Student: The target is L1c from Saccharomycetales: MAPNTSRKQKITKTFTVDVSSPVENGVFDPAAYAKYLIDHIKVEGAVGNLGNAVTVQENGSVVTVVSTTKFSGKYLKYLTKKYLKKNQLRDWIRFVSTKTNEYKLSFYQVTPEDEEEDEE

The starting minibinder is: SRERAREVIRRIKEILAKGYAVTLDEARELVRLIRELAAMREFRRFRRHYRRLARKLEGLVAEGRDGSHPLTRASFVMLQKVVDVAEAQ

Tutor: Every structure and change in binding discussed here comes from prediction, not measurement.

Student: Should the binder swap A74P be avoided?

Tutor: Yes, predicted binding drops. A74, in helix 4, rests against target W92, and the mutant cannot be placed reliably on the target. Proline lacks a backbone NH and may distort the helix. The starting design remains the parent sequence, the best so far, on which each mutant is built.

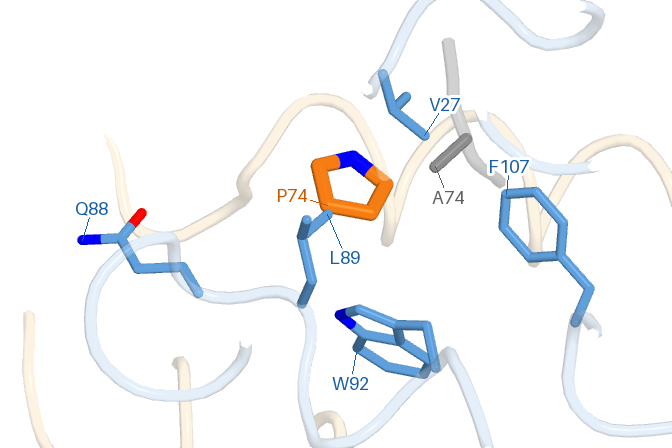
A74P near target V27, L89 and W92, with the old side chain gray, the new one orange and target residues blue. In every panel, a dashed line is a polar contact in that particular model; only those that persist from model to model count as bonds in the text.

Student: Does the A74Q mutant hold on to the target more tightly?

Tutor: Seemingly not; its predicted grip loosens, and no clear binding mode emerges. Glutamine suits helices, so perhaps the spot beside target W92 is too tight for a longer, polar side chain. A74 stays.

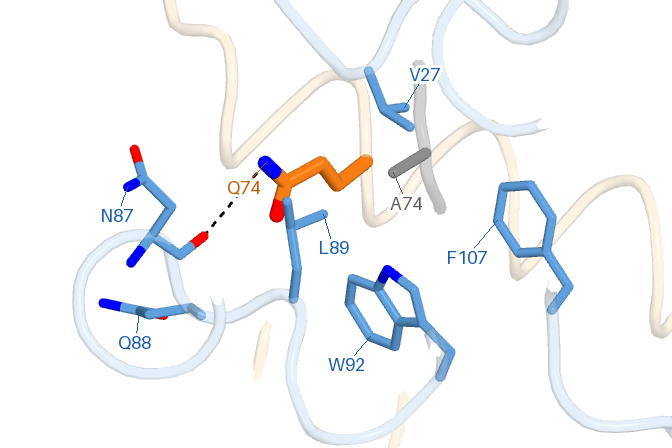
A74Q with target V27, Q88, L89 and W92.

Student: Would F46Y, L71E and V77A together disrupt binding?

Tutor: Yes, modelled binding suffers. In the parent sequence, F46 in helix 3 meets target V110 and P112. In helix 4, L71 meets target Q88 and L89, and V77 meets target N25 and F107. Adding a hydroxyl, introducing a charge and shortening a side chain could each weaken this packing, but the new contacts are uncertain. None is kept.

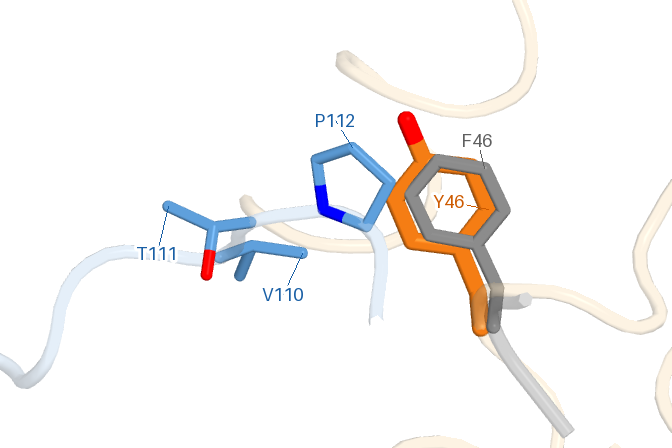
F46Y beside target V110, T111 and P112.

Student: Are R44S, L71M and M78L likely to be harmful?

Tutor: Yes, harm is predicted, and the mutant's placement is unresolved. Serine cannot keep the salt bridge from helix 3's R44 to target E115. Methionine reshapes position 71, and branched leucine may fit less well than flexible M78 among target W92, F107 and Y108. The blame cannot be divided, and all are dropped.

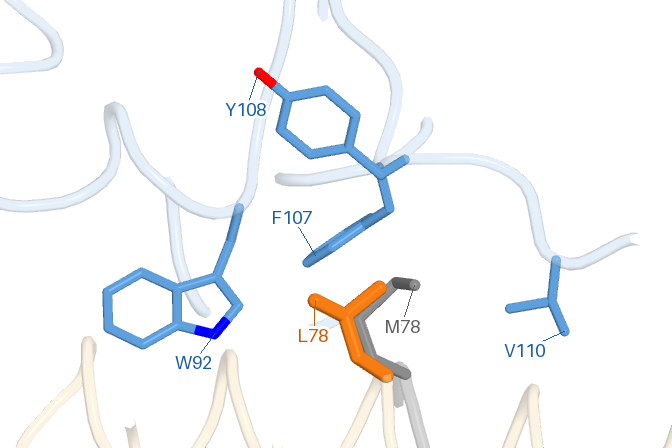
M78L among target W92, F107, Y108 and V110.

Student: Should I expect F46L with K81V to boost binding?

Tutor: No, expect a decline. The swaps remove an aromatic ring beside target V110 and P112 and shorten a helix 4 side chain lying against target F107. Either might cost packing, but there is no dependable structure to show it. The parent sequence stands.

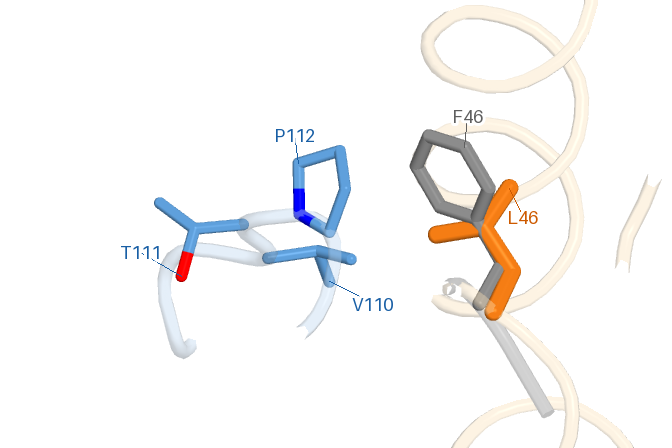
F46L beside target V110, T111 and P112.

Student: Do E26D, K56R and R65Y give better affinity than the parent sequence has?

Tutor: No, predicted affinity is about equal, so they are not adopted. In helix 3, R56 still touches target D91 and W92 but lacks lysine's salt bridge and hydrogen bond to D91. Binder R52 loses its bridge to D91 too, suggesting these links are dispensable here. Position 26, in helix 2, has no lasting contact either way, and loop position 65 loses only a faint touch on target Q88.

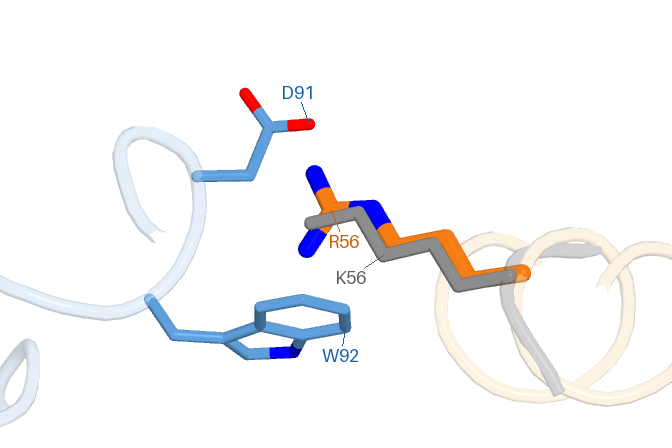
K56R with target D91 and W92.

Student: Should F46L with V82S be avoided?

Tutor: No, the pair boosts predicted binding and joins the parent sequence. L46 keeps target P112 but leaves V110, which S82 in helix 4 touches as valine did. Binder V85 gains target P112, while binder R48 and H49 lose polar links to target E116 and T111. These contacts do not readily explain the gain. Since F46L also accompanies K81V in a weaker mutant, its partner swap seems to matter.

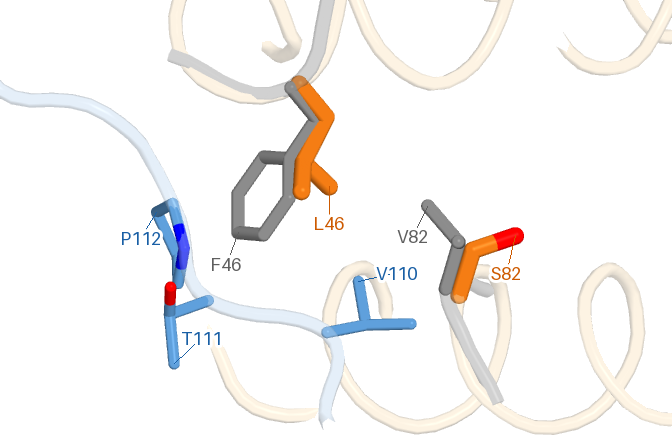
F46L and V82S with target V110, T111 and P112.

Student: Does the mutant with L71N and A74E hold on more tightly?

Tutor: Seemingly not; its computed grip loosens greatly, with no settled position on the target. L71 normally covers target Q88 and L89, while A74 nestles against target V27 and W92. An amide and a charge probably suit this largely nonpolar patch poorly. Both are discarded.

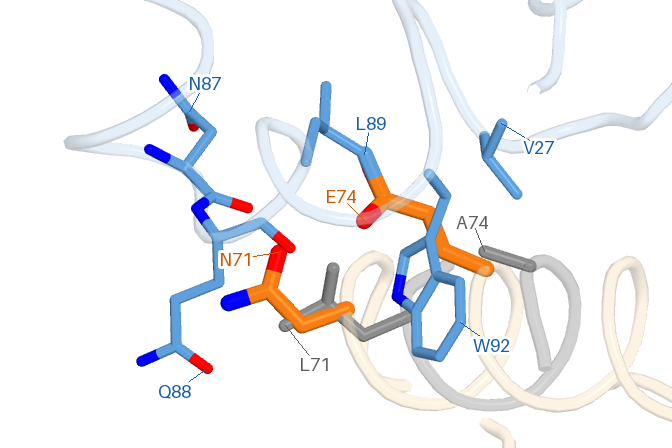
L71N and A74E with target V27, Q88, L89 and W92.

Student: Would T72V disrupt binding?

Tutor: No, it is predicted to enhance binding, and it carries forward. Neither residue at this helix 4 position makes a sustained target contact, so the interface offers no explanation. Replacing a hydroxyl with a methyl might help the binder's own packing.

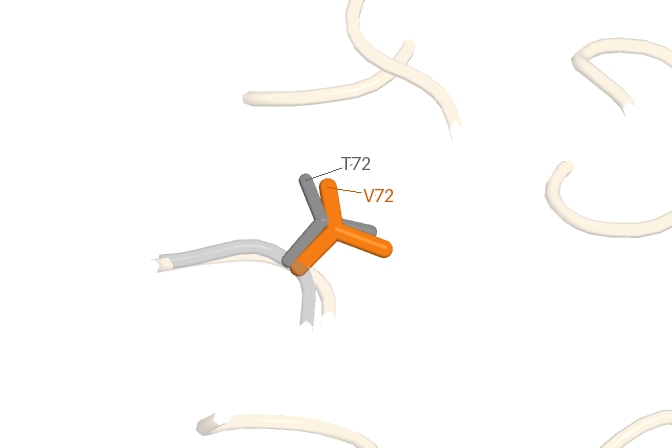
T72V, with no target residue close enough to draw.

Student: Are P70N, R73W and S75Y likely to be harmful?

Tutor: Yes, they are predicted to be very harmful. In helix 4, P70 grazes target G26 and V27, R73 hydrogen-bonds to the backbone of G26, and S75 brushes target W92. Two bulky rings may crowd this surface and forfeit that bond, though the mutant's arrangement is uncertain. The parent sequence is unchanged.

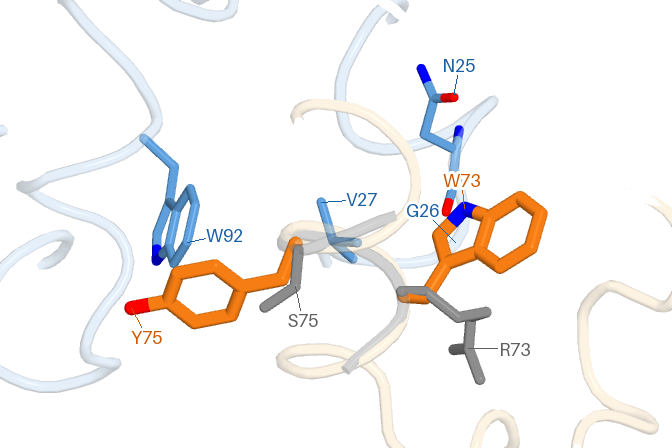
R73W and S75Y laid onto the parent sequence's pose, with target N25, G26, V27 and W92.

Student: Should I expect R73T with V85L to boost binding?

Tutor: No, expect a steep decline. T73 touches target V27 but loses arginine's hydrogen bond to G26. L85, in helix 4, retains target V110 and P112, and binder R44 gains a salt bridge to target E115. The lost bond is a plausible cause, although leucine's bulk could contribute. Neither swap stays.

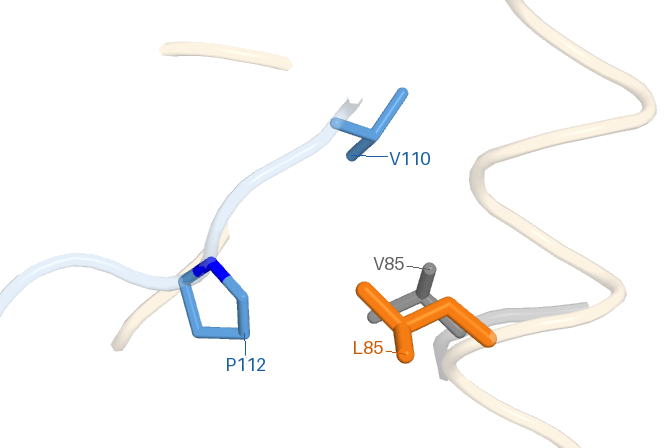
V85L with target V110 and P112.

Student: Does Q89Y give better affinity than the parent sequence has?

Tutor: No, predicted affinity is poorer, so Q89 stays. This terminal loop residue only skims target P112, whereas tyrosine presses against it and hydrogen-bonds to target E115. However, binder M78 loses target Y108. New contacts at the edge may come at the expense of more central packing.

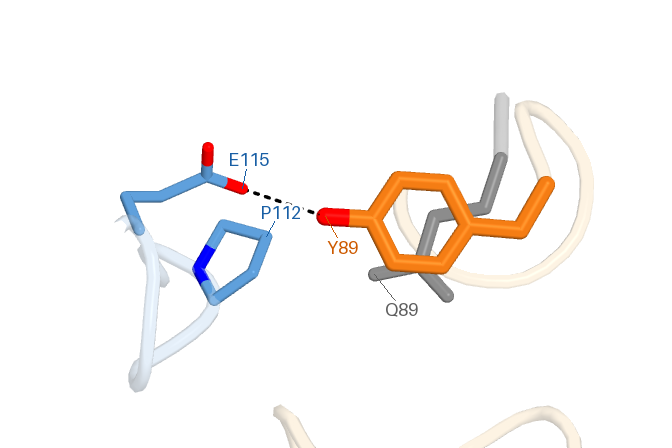
Q89Y with target P112 and E115.

Student: Should L46A with L53A be avoided?

Tutor: Yes, predicted binding drops sharply, and no trustworthy complex emerges. These helix 3 leucines cover target P112 and W92, respectively, and alanine is probably too short to replace them. Both leucines are retained.

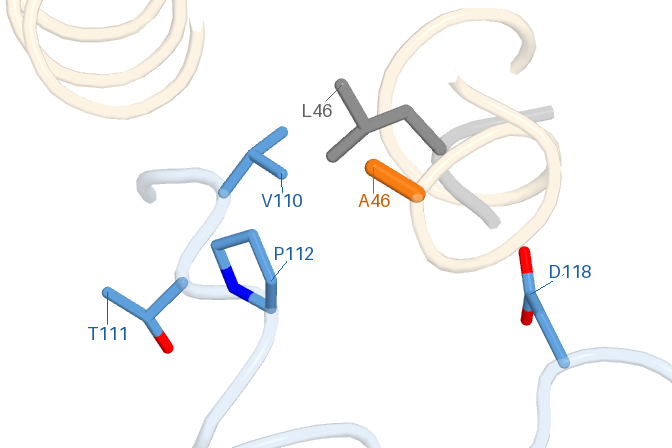
L46A with target V110, T111, P112 and D118.

Student: Does the V77A mutant hold on more tightly?

Tutor: Seemingly not; its modelled grip is far looser. A77 still touches target N25 and F107, and binder K81 picks up F107 as well. Valine presumably fills the space more completely, so keeping the same neighbours need not mean keeping the same fit. V77 stays.

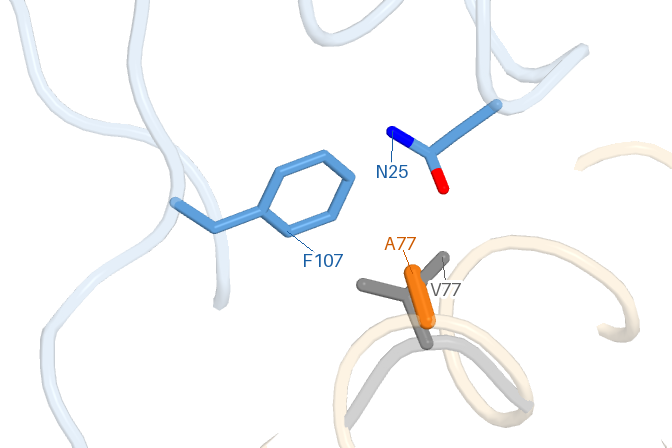
V77A with target N25 and F107.

Student: Would F43L, Y50F and S75I disrupt binding?

Tutor: No, they enhance predicted binding, and all enter the parent sequence. I75 sits against target W92, which serine hardly reaches. Loop position 43 and helix 3 position 50 have no persistent target contact before or after. Binder R44 gains a salt bridge to target E115, while binder S82 leaves target V110. Better nonpolar cover for W92 is an appealing explanation, but S75I is not tested alone.

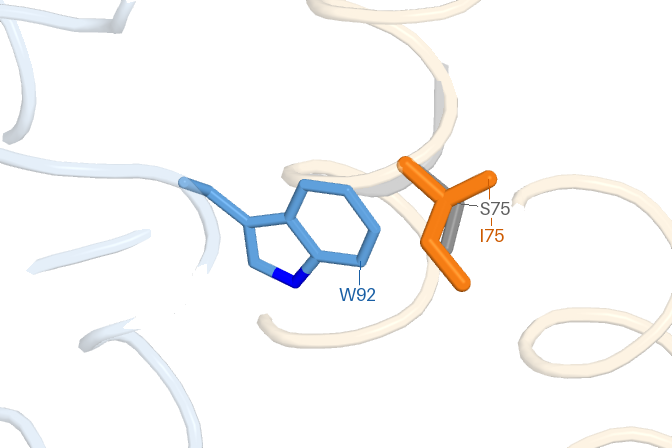
S75I beside target W92.

Student: Is R73A with V77A likely to be harmful?

Tutor: Yes, a large loss is predicted, and neither is kept. A73 loses the hydrogen bond to target G26 and only grazes N25 and V27. A77 keeps its neighbours, and binder K81 again meets target F107. V77A alone already costs a lot, so R73A's share is unclear.

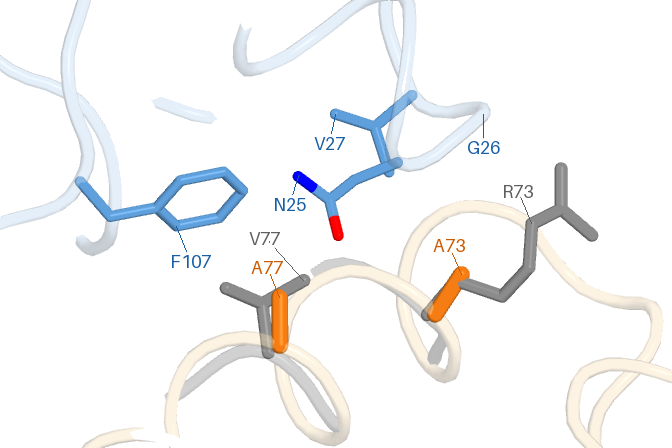
R73A and V77A with target N25, G26, V27 and F107.

Student: Which design comes out best overall?

Tutor: The one carrying F43L, F46L, Y50F, T72V, S75I and V82S. It is predicted to bind far better than the start, with a confidently modelled interface: SRERAREVIRRIKEILAKGYAVTLDEARELVRLIRELAAMRELRRLRRHFRRLARKLEGLVAEGRDGSHPLVRAIFVMLQKSVDVAEAQ

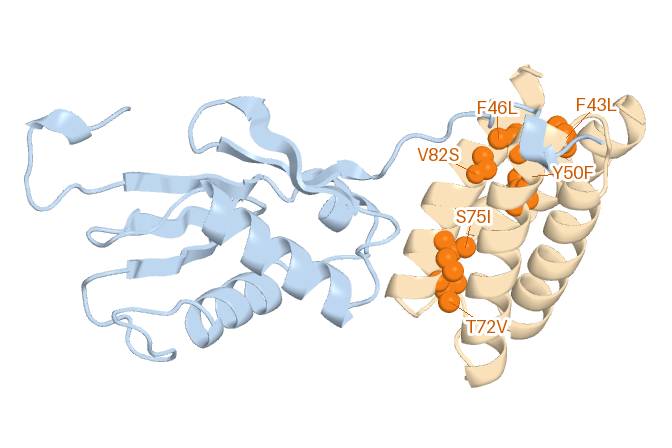
The final complex, with the target pale blue, the binder pale orange and side chains that differ from the start as orange spheres.

Student: What does this target want from a binder?

Tutor: The predictions favor closely fitted nonpolar side chains on helices 3 and 4. Target W92 is surrounded by binder L53, a small A74, a branched I75 and a flexible M78. Binder V77 supplies bulk against target N25 and F107, binder L71 covers target Q88 and L89, and binder L46, H49 and V85 line the target stretch from V110 to P112.

Among polar contacts, they favor keeping binder R73, which reaches the backbone of target G26. Binder R44 and R45 pair with target E115, and binder R52 and K56 with target D91, though the D91 bridges seem less essential.

They disfavor proline or larger polar residues at binder position 74, alanine at 77 and tyrosine at 89. On the less direct evidence of combined swaps, they also argue against making 71 polar, replacing R73, putting a large ring at 75, or trimming 46 and 53 to alanine.